The target was a YbaY family lipoprotein from Halomonas, or possibly one domain of it. The site combined strands bearing charged and aliphatic side chains with proline-rich loops, and the binder was a nanobody of 119 residues.

Target sequence: MSYPQAFVINAVKRSRLALVTLGLVALTGCAGAPQFTELDAQVEPPAGLEPSDDAELRVRLSDDSGTLAETQATPHDSGPWPVTLRFDRRTFESARSPQLSAELRQQGNLTHITPEPVIVPGPDAGPFSLPLAPRP

Starting nanobody: QVQLQESGGGLVQAGGSLRLSCAASGSISGIYSMGWYRQAPGKLRELVAAIYSDGSITYADSVKGRFTISRDNAKNTVYLQMNSLKAEDTAVYYCNALVVDDESSTAYWGQGTQVTVSS

Structure prediction before any mutation:
């Protein structure tokens, strides 16, 4: 009996941070229920950053072929910002050099990126630190 | 889309030298950095050297003084001169480019080139 819908709802434990997590659930019409796992990261913005009201933080797991999973959050303080990425752990079975990165979009513009994406050695690794730097 | 083509790997004796090349083609506007990573069997892929759009350079501690990264902007090509090679330098070397545009930042990788250092 497959559980087709597994969304991680990150309850923000601190009043300063609201996290909205959209988990990706693969629905299959045949074999194999997903086995979900979580990667925990802490996004570290530059000192003194005050996110705009419309700020969108995106954290992605990607490999040589593209995006494997992602989540979004709305940061409300100067960080650091905890983020949890939930996905099917079988994603790592075929991934080639999976890595995490973060991007901050403010007022419609990409303003900050992880300048050096962080290598993820396996589905149970972490927690990770994801620095943000101003985009060039 | 960015394509990265590595060349220059091979078998070399300890103490020897190799020069790796990586040419970038395709939608190459917005290249923020290019560089080299390596992965030995059973190890994580690790940064070896990177050169950034502002000209700054980073090396792993294990290669400082032996390896030199350089860039030819006219050819969108980076080079890794590897001198005084040691057995522990044996790995697959991957070219990497981080491309930043108004929508996102994206890492691109080459297919890798094998470097084998024999004693």
């Amino acid at each position: 009996m497959s559980y087709p819908q597994a969304f991680v709802i990150n309850a923000v434990k601190r009043s300063r941070l609201a996290l909205v997590t959209l988990g990706l659930v693969a629905l299959t019409g045949c074999a194999g229920a997903p086995q979900f796992t979580e990667l925990d990261a802490q996004v570290e913005p530059p000192a003194g950053l005050e996110p705009s009201d419309d700020a969108e933080l995106r954290v992605r797991l990607s490999d040589d072929s593209g995006t494997l999973a992602e989540t979004q959050a709305t940061p409300h303080d100067s960080g650091p910002w905890p983020v949890t990425l939930r996905f099917d752990r079988r994603t790592f079975e075929s991934a080639r050099s999976p890595q995490l990165s973060a991007e901050l979009r403010q007022q419609g513009n990409l303003t900050h990126i992880t300048p050096e994406p962080v290598i993820v050695p396996g589905p149970d690794a972490g927690p990770f630190s994801l620095p943000l730097a101003p985009r060039p | 889309q960015v394509q990265l083509q590595e060349s220059g790997g091979g078998l070399v004796q300890a103490g020897g030298s190799l020069r790796l090349s990586c040419a970038a083609s395709g939608s190459i506007s917005g290249i923020y950095s290019m560089g080299w990573y390596r992965q030995a069997p059973g190890k994580l892929r690790e940064l070896v050297a990177a050169i950034y759009s502002d000209g700054s350079i980073t090396y792993a501690d294990s290669v400082k003084g032996r390896f030199t990264i350089s860039r030819d902007n006219a050819k969108n090509t980076v080079y890794l001169q590897m001198n005084s090679l040691k057995a522990e330098d044996t790995a697959v070397y991957y070219c990497n480019a981080l491309v930043v545009d108004d929508e996102s930042s994206t890492a691109y990788w080459g297919q890798g080139t094998q470097v084998t250092v024999s004693s």

All structures and binding effects were computed, and none can be taken as established without experiment. Residues were numbered sequentially along each chain, not by an antibody scheme.

The starting nanobody engaged the site mainly through CDR3, helped by Y32 in CDR1 and by framework residues L44, R45 and W109. Each variant was made from, and compared with, the best design so far, called the reference. Mutations were carried forward only where stated.

## Variant 1: S105T

S105T added a methyl group to a CDR3 serine that hydrogen-bonded to target R60 and E103 and rested against I113. It left the nanobody a far weaker predicted binder. No reliable complex was obtained, so contacts could not explain the loss.

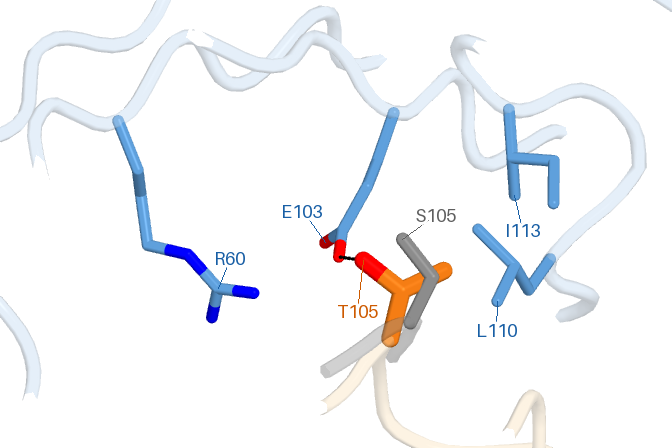
S105T beside target R60, E103, L110 and I113, with the old side chain gray, the new one orange and target residues blue. Only one of the repeated predictions is pictured each time, with dashes for its possible hydrogen bonds; some don't hold up in repeat predictions, and the text doesn't count them.

## Variant 2: I31A, V100D, S105L

I31A changed a CDR1 residue without steady contacts. In CDR3, V100D replaced a valine lying against target I113, R135 and P136, and S105L removed the hydroxyl bonded to target E103. Predicted affinity worsened greatly, and the binding mode became uncertain. A carboxylate on a nonpolar patch and a lost hydrogen bond were both plausible causes.

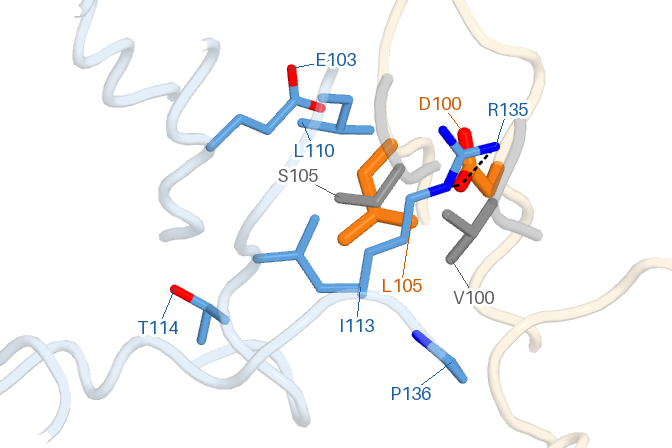
S105L and V100D near target E103, I113, R135 and P136.

## Variant 3: D102W, T106W

D102W and T106W put two tryptophans into CDR3. D102 had formed a salt bridge with target R135 and a backbone hydrogen bond with target R105, whereas T106 had no steady partner. The model estimated that the pair sharply diminished binding. It could not place the nanobody reliably, perhaps because the charge pairing was gone or the rings did not fit.

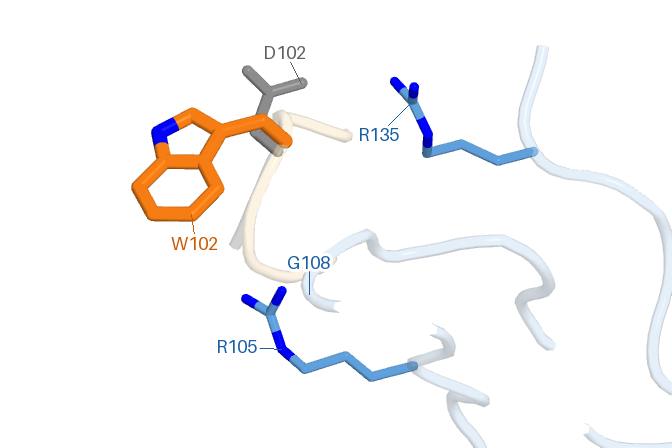
D102W with target R105, G108 and R135.

## Variant 4: T58R

T58R lengthened a CDR2 residue that had no lasting contact with the target. Relative to the reference, predicted binding improved. The arginine lay against target E116 and formed a salt bridge with it, suggesting that a long cationic side chain reached a charge that threonine could not use. This variant became the reference.

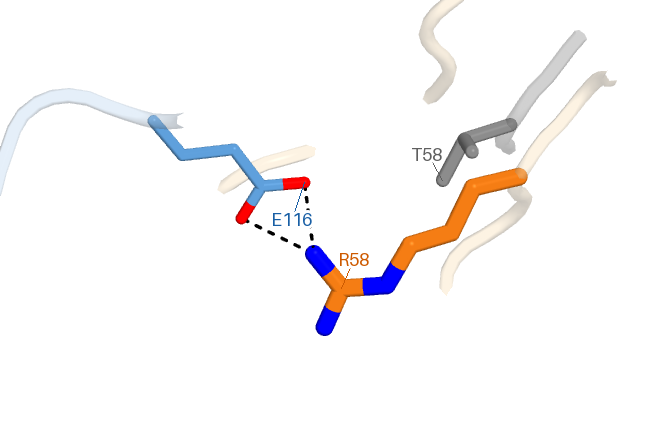
T58R and target E116.

## Variant 5: Y32D

Y32D replaced the CDR1 ring that sat against target I113, P115 and P136. Introducing it greatly loosened the predicted grip, and no dependable pose emerged. Aromatic rings pack well against prolines, and a short, charged aspartate probably could not cover this nonpolar patch.

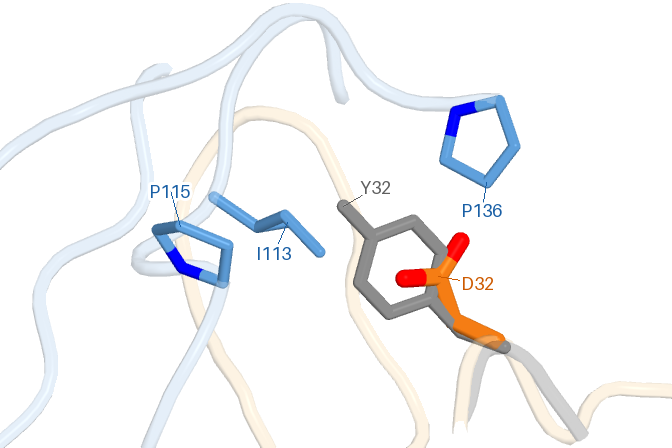
Y32D laid onto the reference pose, with target I113, P115 and P136.

## Variant 6: Y32K, Y52Q, D102E

Y32K removed the same ring, Y52Q replaced a CDR2 tyrosine hydrogen-bonded to target E116, and D102E lengthened the acid paired with target R135. Together they made a much weaker predicted binder with no well-defined pose. Loss of the ring at position 32 may have sufficed, although its share was not isolated.

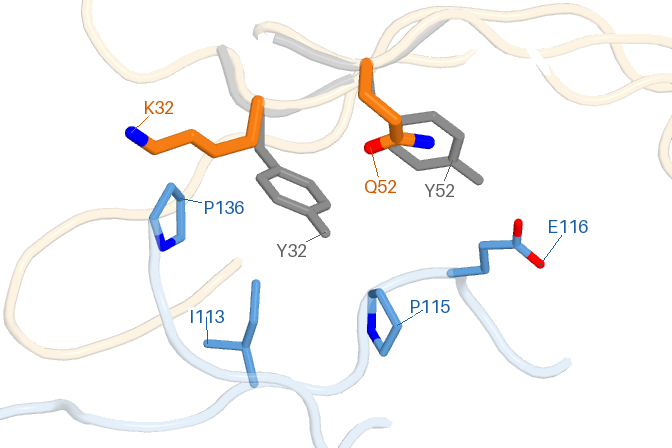
Y32K and Y52Q laid onto the reference pose, with target I113, P115, E116 and P136.

## Variant 7: Y52Q, L98A, D101M

Y52Q was next combined with L98A and D101M in CDR3. Y52 had bonded to target E116, L98 had leaned on target P115, and D101 had made a backbone hydrogen bond to target R135. Computed affinity fell steeply.

Q52 now rested on target P115, but A98 only grazed that proline and M101 had no steady partner. Binder S33 and Y37 gained contacts along the target's P115–I119 loop, while V100 lost target I113 and D102 lost both target arginines. The nanobody seemed to have shifted toward the loop at the expense of its CDR3 contacts.

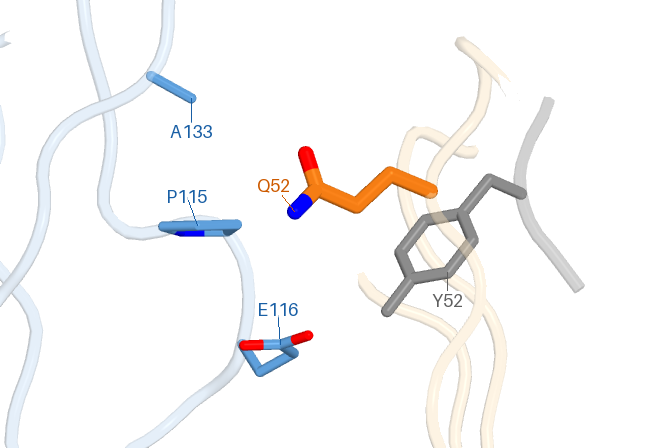
Y52Q near target P115, E116 and A133.

## Variant 8: D101T, S104G

D101T altered the CDR3 residue with a backbone bond to target R135, and S104G removed a side chain that only brushed target R60, E103 and L110. By the model's estimate, the pair boosted binding, and both mutations joined the reference.

T101 lightly touched target L110 and R135, and G104 skimmed target E103, R105 and L110. These contacts did not explain the gain, though glycine may have eased the turn of the loop.

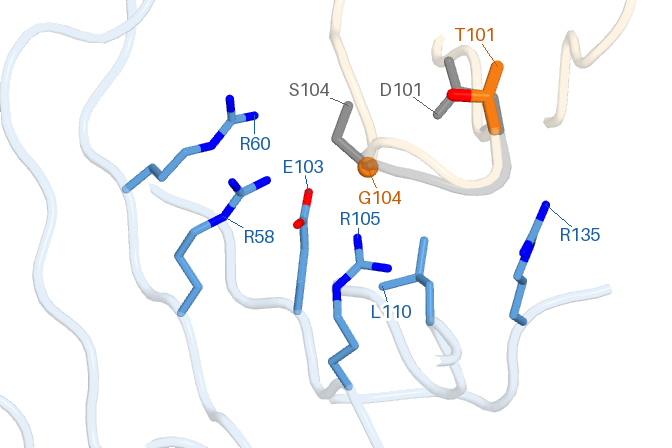
S104G and D101T among target R60, E103, R105, L110 and R135.

## Variant 9: Y32F, R58T, G104D

Y32F removed the hydroxyl from the ring on the target's nonpolar patch, R58T reverted the partner of target E116, and G104D added charge at a position in only light contact. Against the new reference, predicted binding deteriorated severely.

F32 kept the tyrosine's packing, but T58 could not form the salt bridge, and D104 merely grazed target R58, R60, E103 and L110. The changes at binder positions 58 and 104 were therefore the likelier causes.

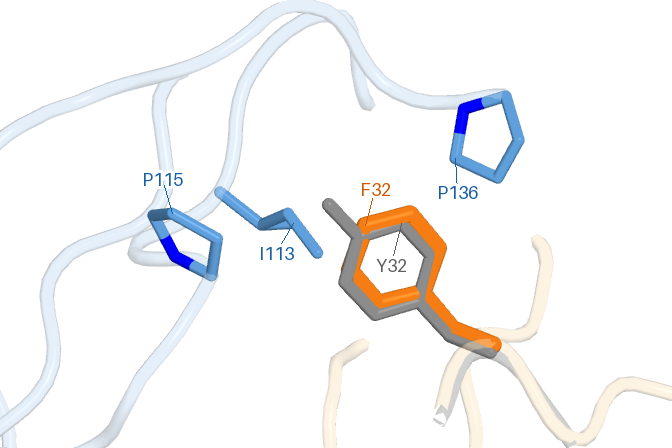
Y32F against target I113, P115 and P136.

## Variant 10: Y32Q, L98R

Y32Q and L98R put polar side chains at two positions that packed against target P115. The modelled hold on the target became far looser, and no trustworthy complex was found. Glutamine and arginine were presumably poor matches for this nonpolar surface.

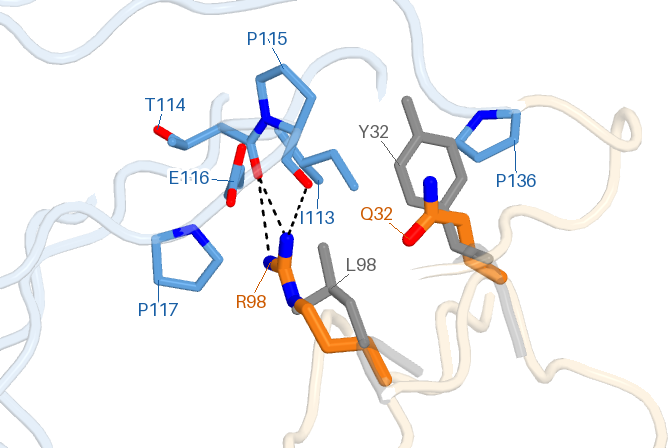
L98R and Y32Q near target I113, P115, P117 and P136.

## Variant 11: Y32H

Y32H substituted a smaller, more polar ring for the tyrosine on target I113, P115 and P136. It left a weaker predicted binder, though the loss was milder than with aspartate. Histidine retained only target P136, which binder V100 now also touched. The patch apparently favored a larger, less polar ring.

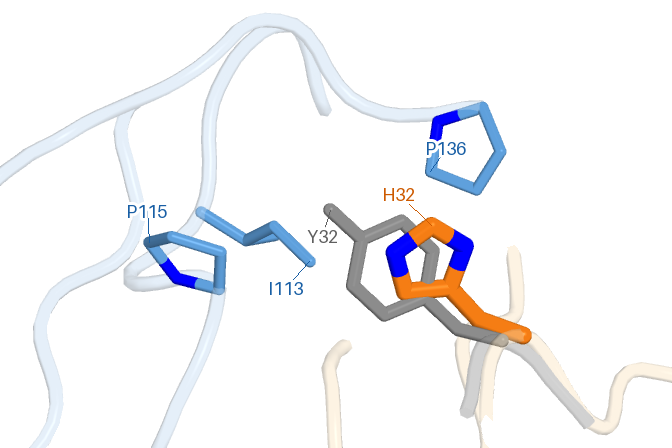
Y32H with target I113, P115 and P136.

## Variant 12: L98W, V100W

L98W and V100W enlarged two CDR3 residues, the first lying on target P115 and the second on target I113 and R135. Expected affinity dropped sharply, and the pose was unresolved. Both positions remained hydrophobic, so crowding was a reasonable explanation.

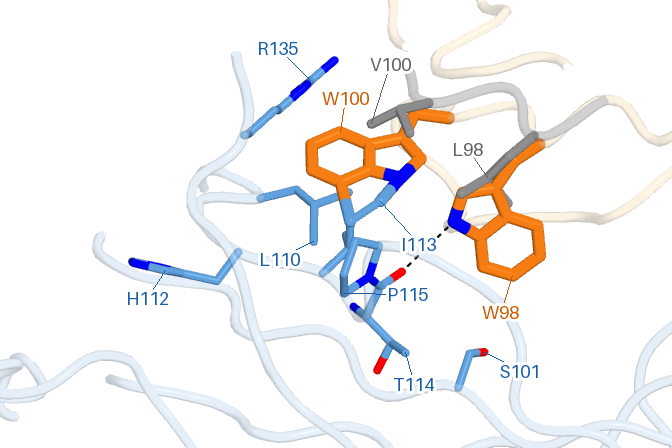
V100W and L98W near target L110, I113, P115 and R135.

## Variant 13: E103S, S105N, A107D

E103S, S105N and A107D all fell in CDR3. Binder E103 had brushed target R58 and R105, S105 had bonded to target R60 and E103, and A107 had just reached target Q99. The model estimated greatly diminished binding and gave no reliable arrangement. Asparagine may have disturbed the hydrogen bonds to the target's strands, but the three effects could not be separated.

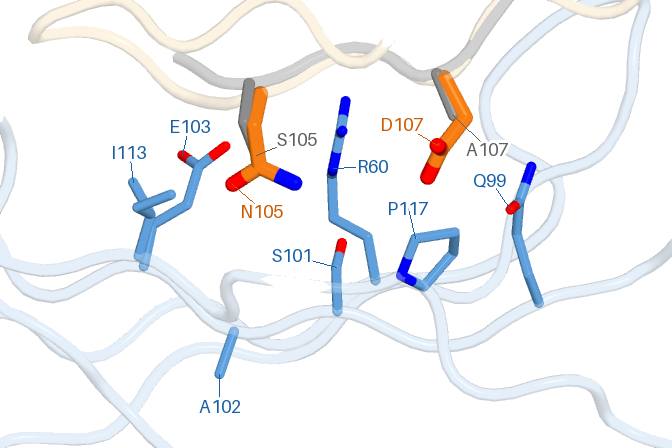
S105N and A107D laid onto the reference pose, with target R60, Q99, E103, I113 and P117.

## Variant 14: L98R, V100L, A107R

L98R and A107R placed arginines at positions beside target P115 and Q99, respectively, while V100L enlarged the valine on target I113 and R135. Predicted binding deteriorated greatly relative to the reference. No convincing pose was available, but added bulk and charge where compact nonpolar residues had sat were plausible causes.

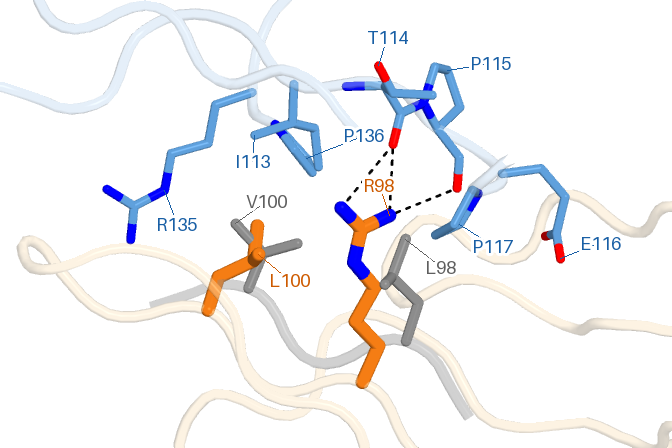
L98R and V100L near target I113, P115, R135 and P136.

## Variant 15: S105T

S105T was tried again, now in the presence of R58, T101 and G104, with the serine still bonded to target R60 and E103. It left the predicted grip about unchanged and was not retained.

Threonine preserved the hydrogen bonds, consistent with its keeping a hydroxyl, and added packing against target I113. The contrast with the first variant suggested that tolerance of its methyl group depended on the rest of the nanobody, possibly the neighboring glycine.

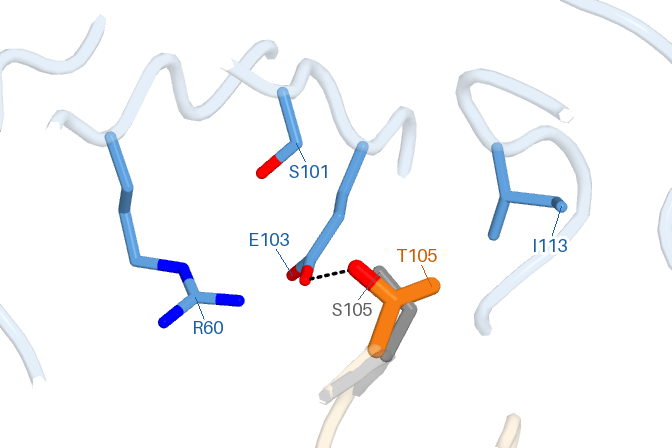
S105T with target R60, S101, E103 and I113.

## Variant 16: L98Y

L98Y exchanged the leucine on target P115 for an aromatic residue. The result was a weaker predicted binder.

The tyrosine packed against target P115 and P117 and hydrogen-bonded to the backbone of target T114. Binder R45 and V100 also gained contacts, including a salt bridge from R45 to target D64, but Y32 lost target I113. The larger ring may have disturbed neighboring packing by more than the new contacts repaid.

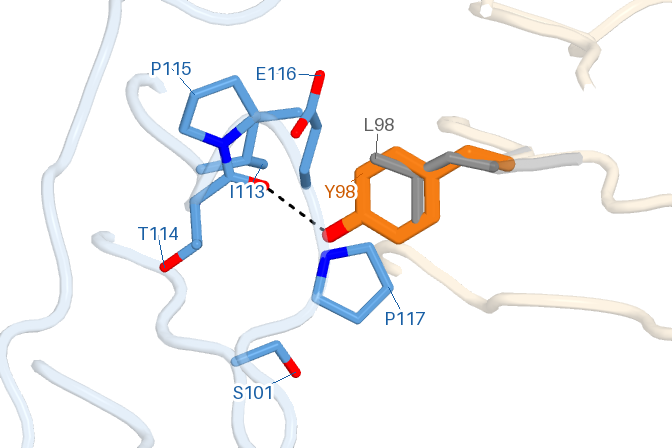
L98Y beside target I113, T114, P115 and P117.

## Variant 17: V100T, E103D

V100T introduced a hydroxyl into the residue on target I113 and R135, and E103D shortened a binder acid that grazed target R58 and R105. Computed affinity worsened. T100 kept the valine's partners, while D103 brushed only target R105. So little change in contacts left the cause unclear, although partly burying a hydroxyl against isoleucine could have been costly.

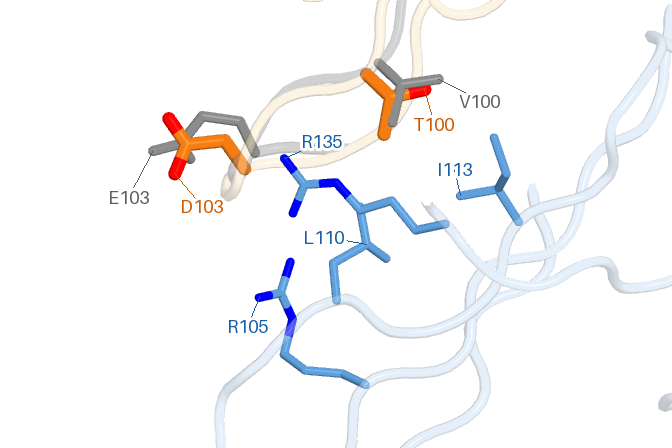
V100T and E103D with target R105, L110, I113 and R135.

## Variant 18: I57L, S105T, A107Q

I57L changed a CDR2 residue without steady contacts, S105T replaced the serine bonded to target R60 and E103, and A107Q extended the alanine near target Q99. The model estimated that the combination boosted binding, and all three mutations were kept.

Q107 hydrogen-bonded to target Q99 and lay against P117. T105 bonded to target E103 and touched I113, though it no longer bonded to R60, and L57 had no steady partner. Elsewhere, binder R45 gained packing on target S97, and Y52 lost its bond to target E116. Since S105T alone had been neutral in this background, Q107 was a plausible contributor, but it was never tested alone.

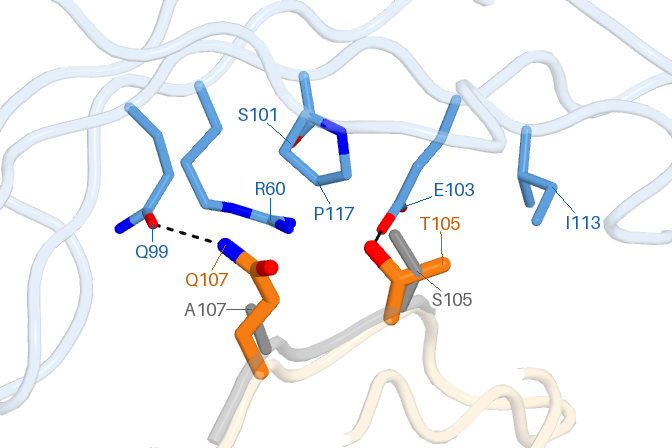
S105T and A107Q with target R60, Q99, E103, I113 and P117.

## The resulting design

The best design was variant 18, which carried I57L, T58R, D101T, S104G, S105T and A107Q. It was predicted to bind far better than the starting nanobody, and its interface was modelled with moderate confidence.

Final nanobody: QVQLQESGGGLVQAGGSLRLSCAASGSISGIYSMGWYRQAPGKLRELVAAIYSDGSLRYADSVKGRFTISRDNAKNTVYLQMNSLKAEDTAVYYCNALVVTDEGTTQYWGQGTQVTVSS

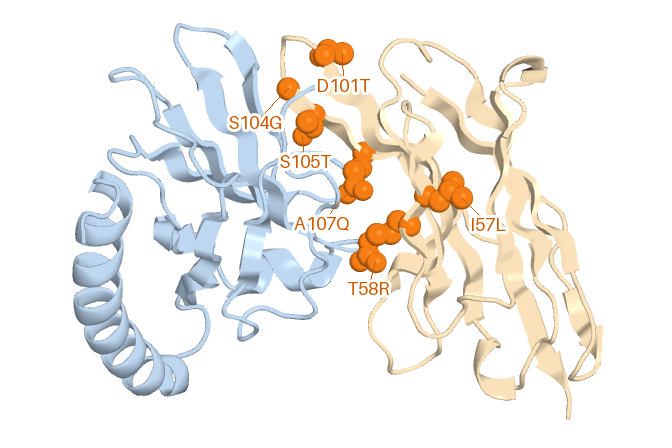
The final complex, with the target pale blue, the binder pale orange and side chains that differ from the start as orange spheres.

The predictions favored close-fitting nonpolar cover for target I113 and the nearby prolines: tyrosine at binder position 32, leucine at 98, which finally rested on target P117, and valine at 100. Around this core they favored complementary charges, with binder R58 facing target E116 and binder D102 facing target R135. The target's strands were best met by a small hydroxyl residue at binder position 105, bonded to target E103, and by glutamine at 107, bonded to target Q99. Binder T101 and G104 were favored as a pair, and framework L44, R45 and W109 completed the interface on target P121, S97 and D64.

The predictions argued against small or charged residues at binder position 32, large rings or charges at 98 and 100, loss of the hydroxyl at 105, and removal of the salt bridges at 58 and 102, although much of this evidence came from combined mutations. Added contacts were not enough in themselves, and the favored designs all kept the central packing on target I113 and P115.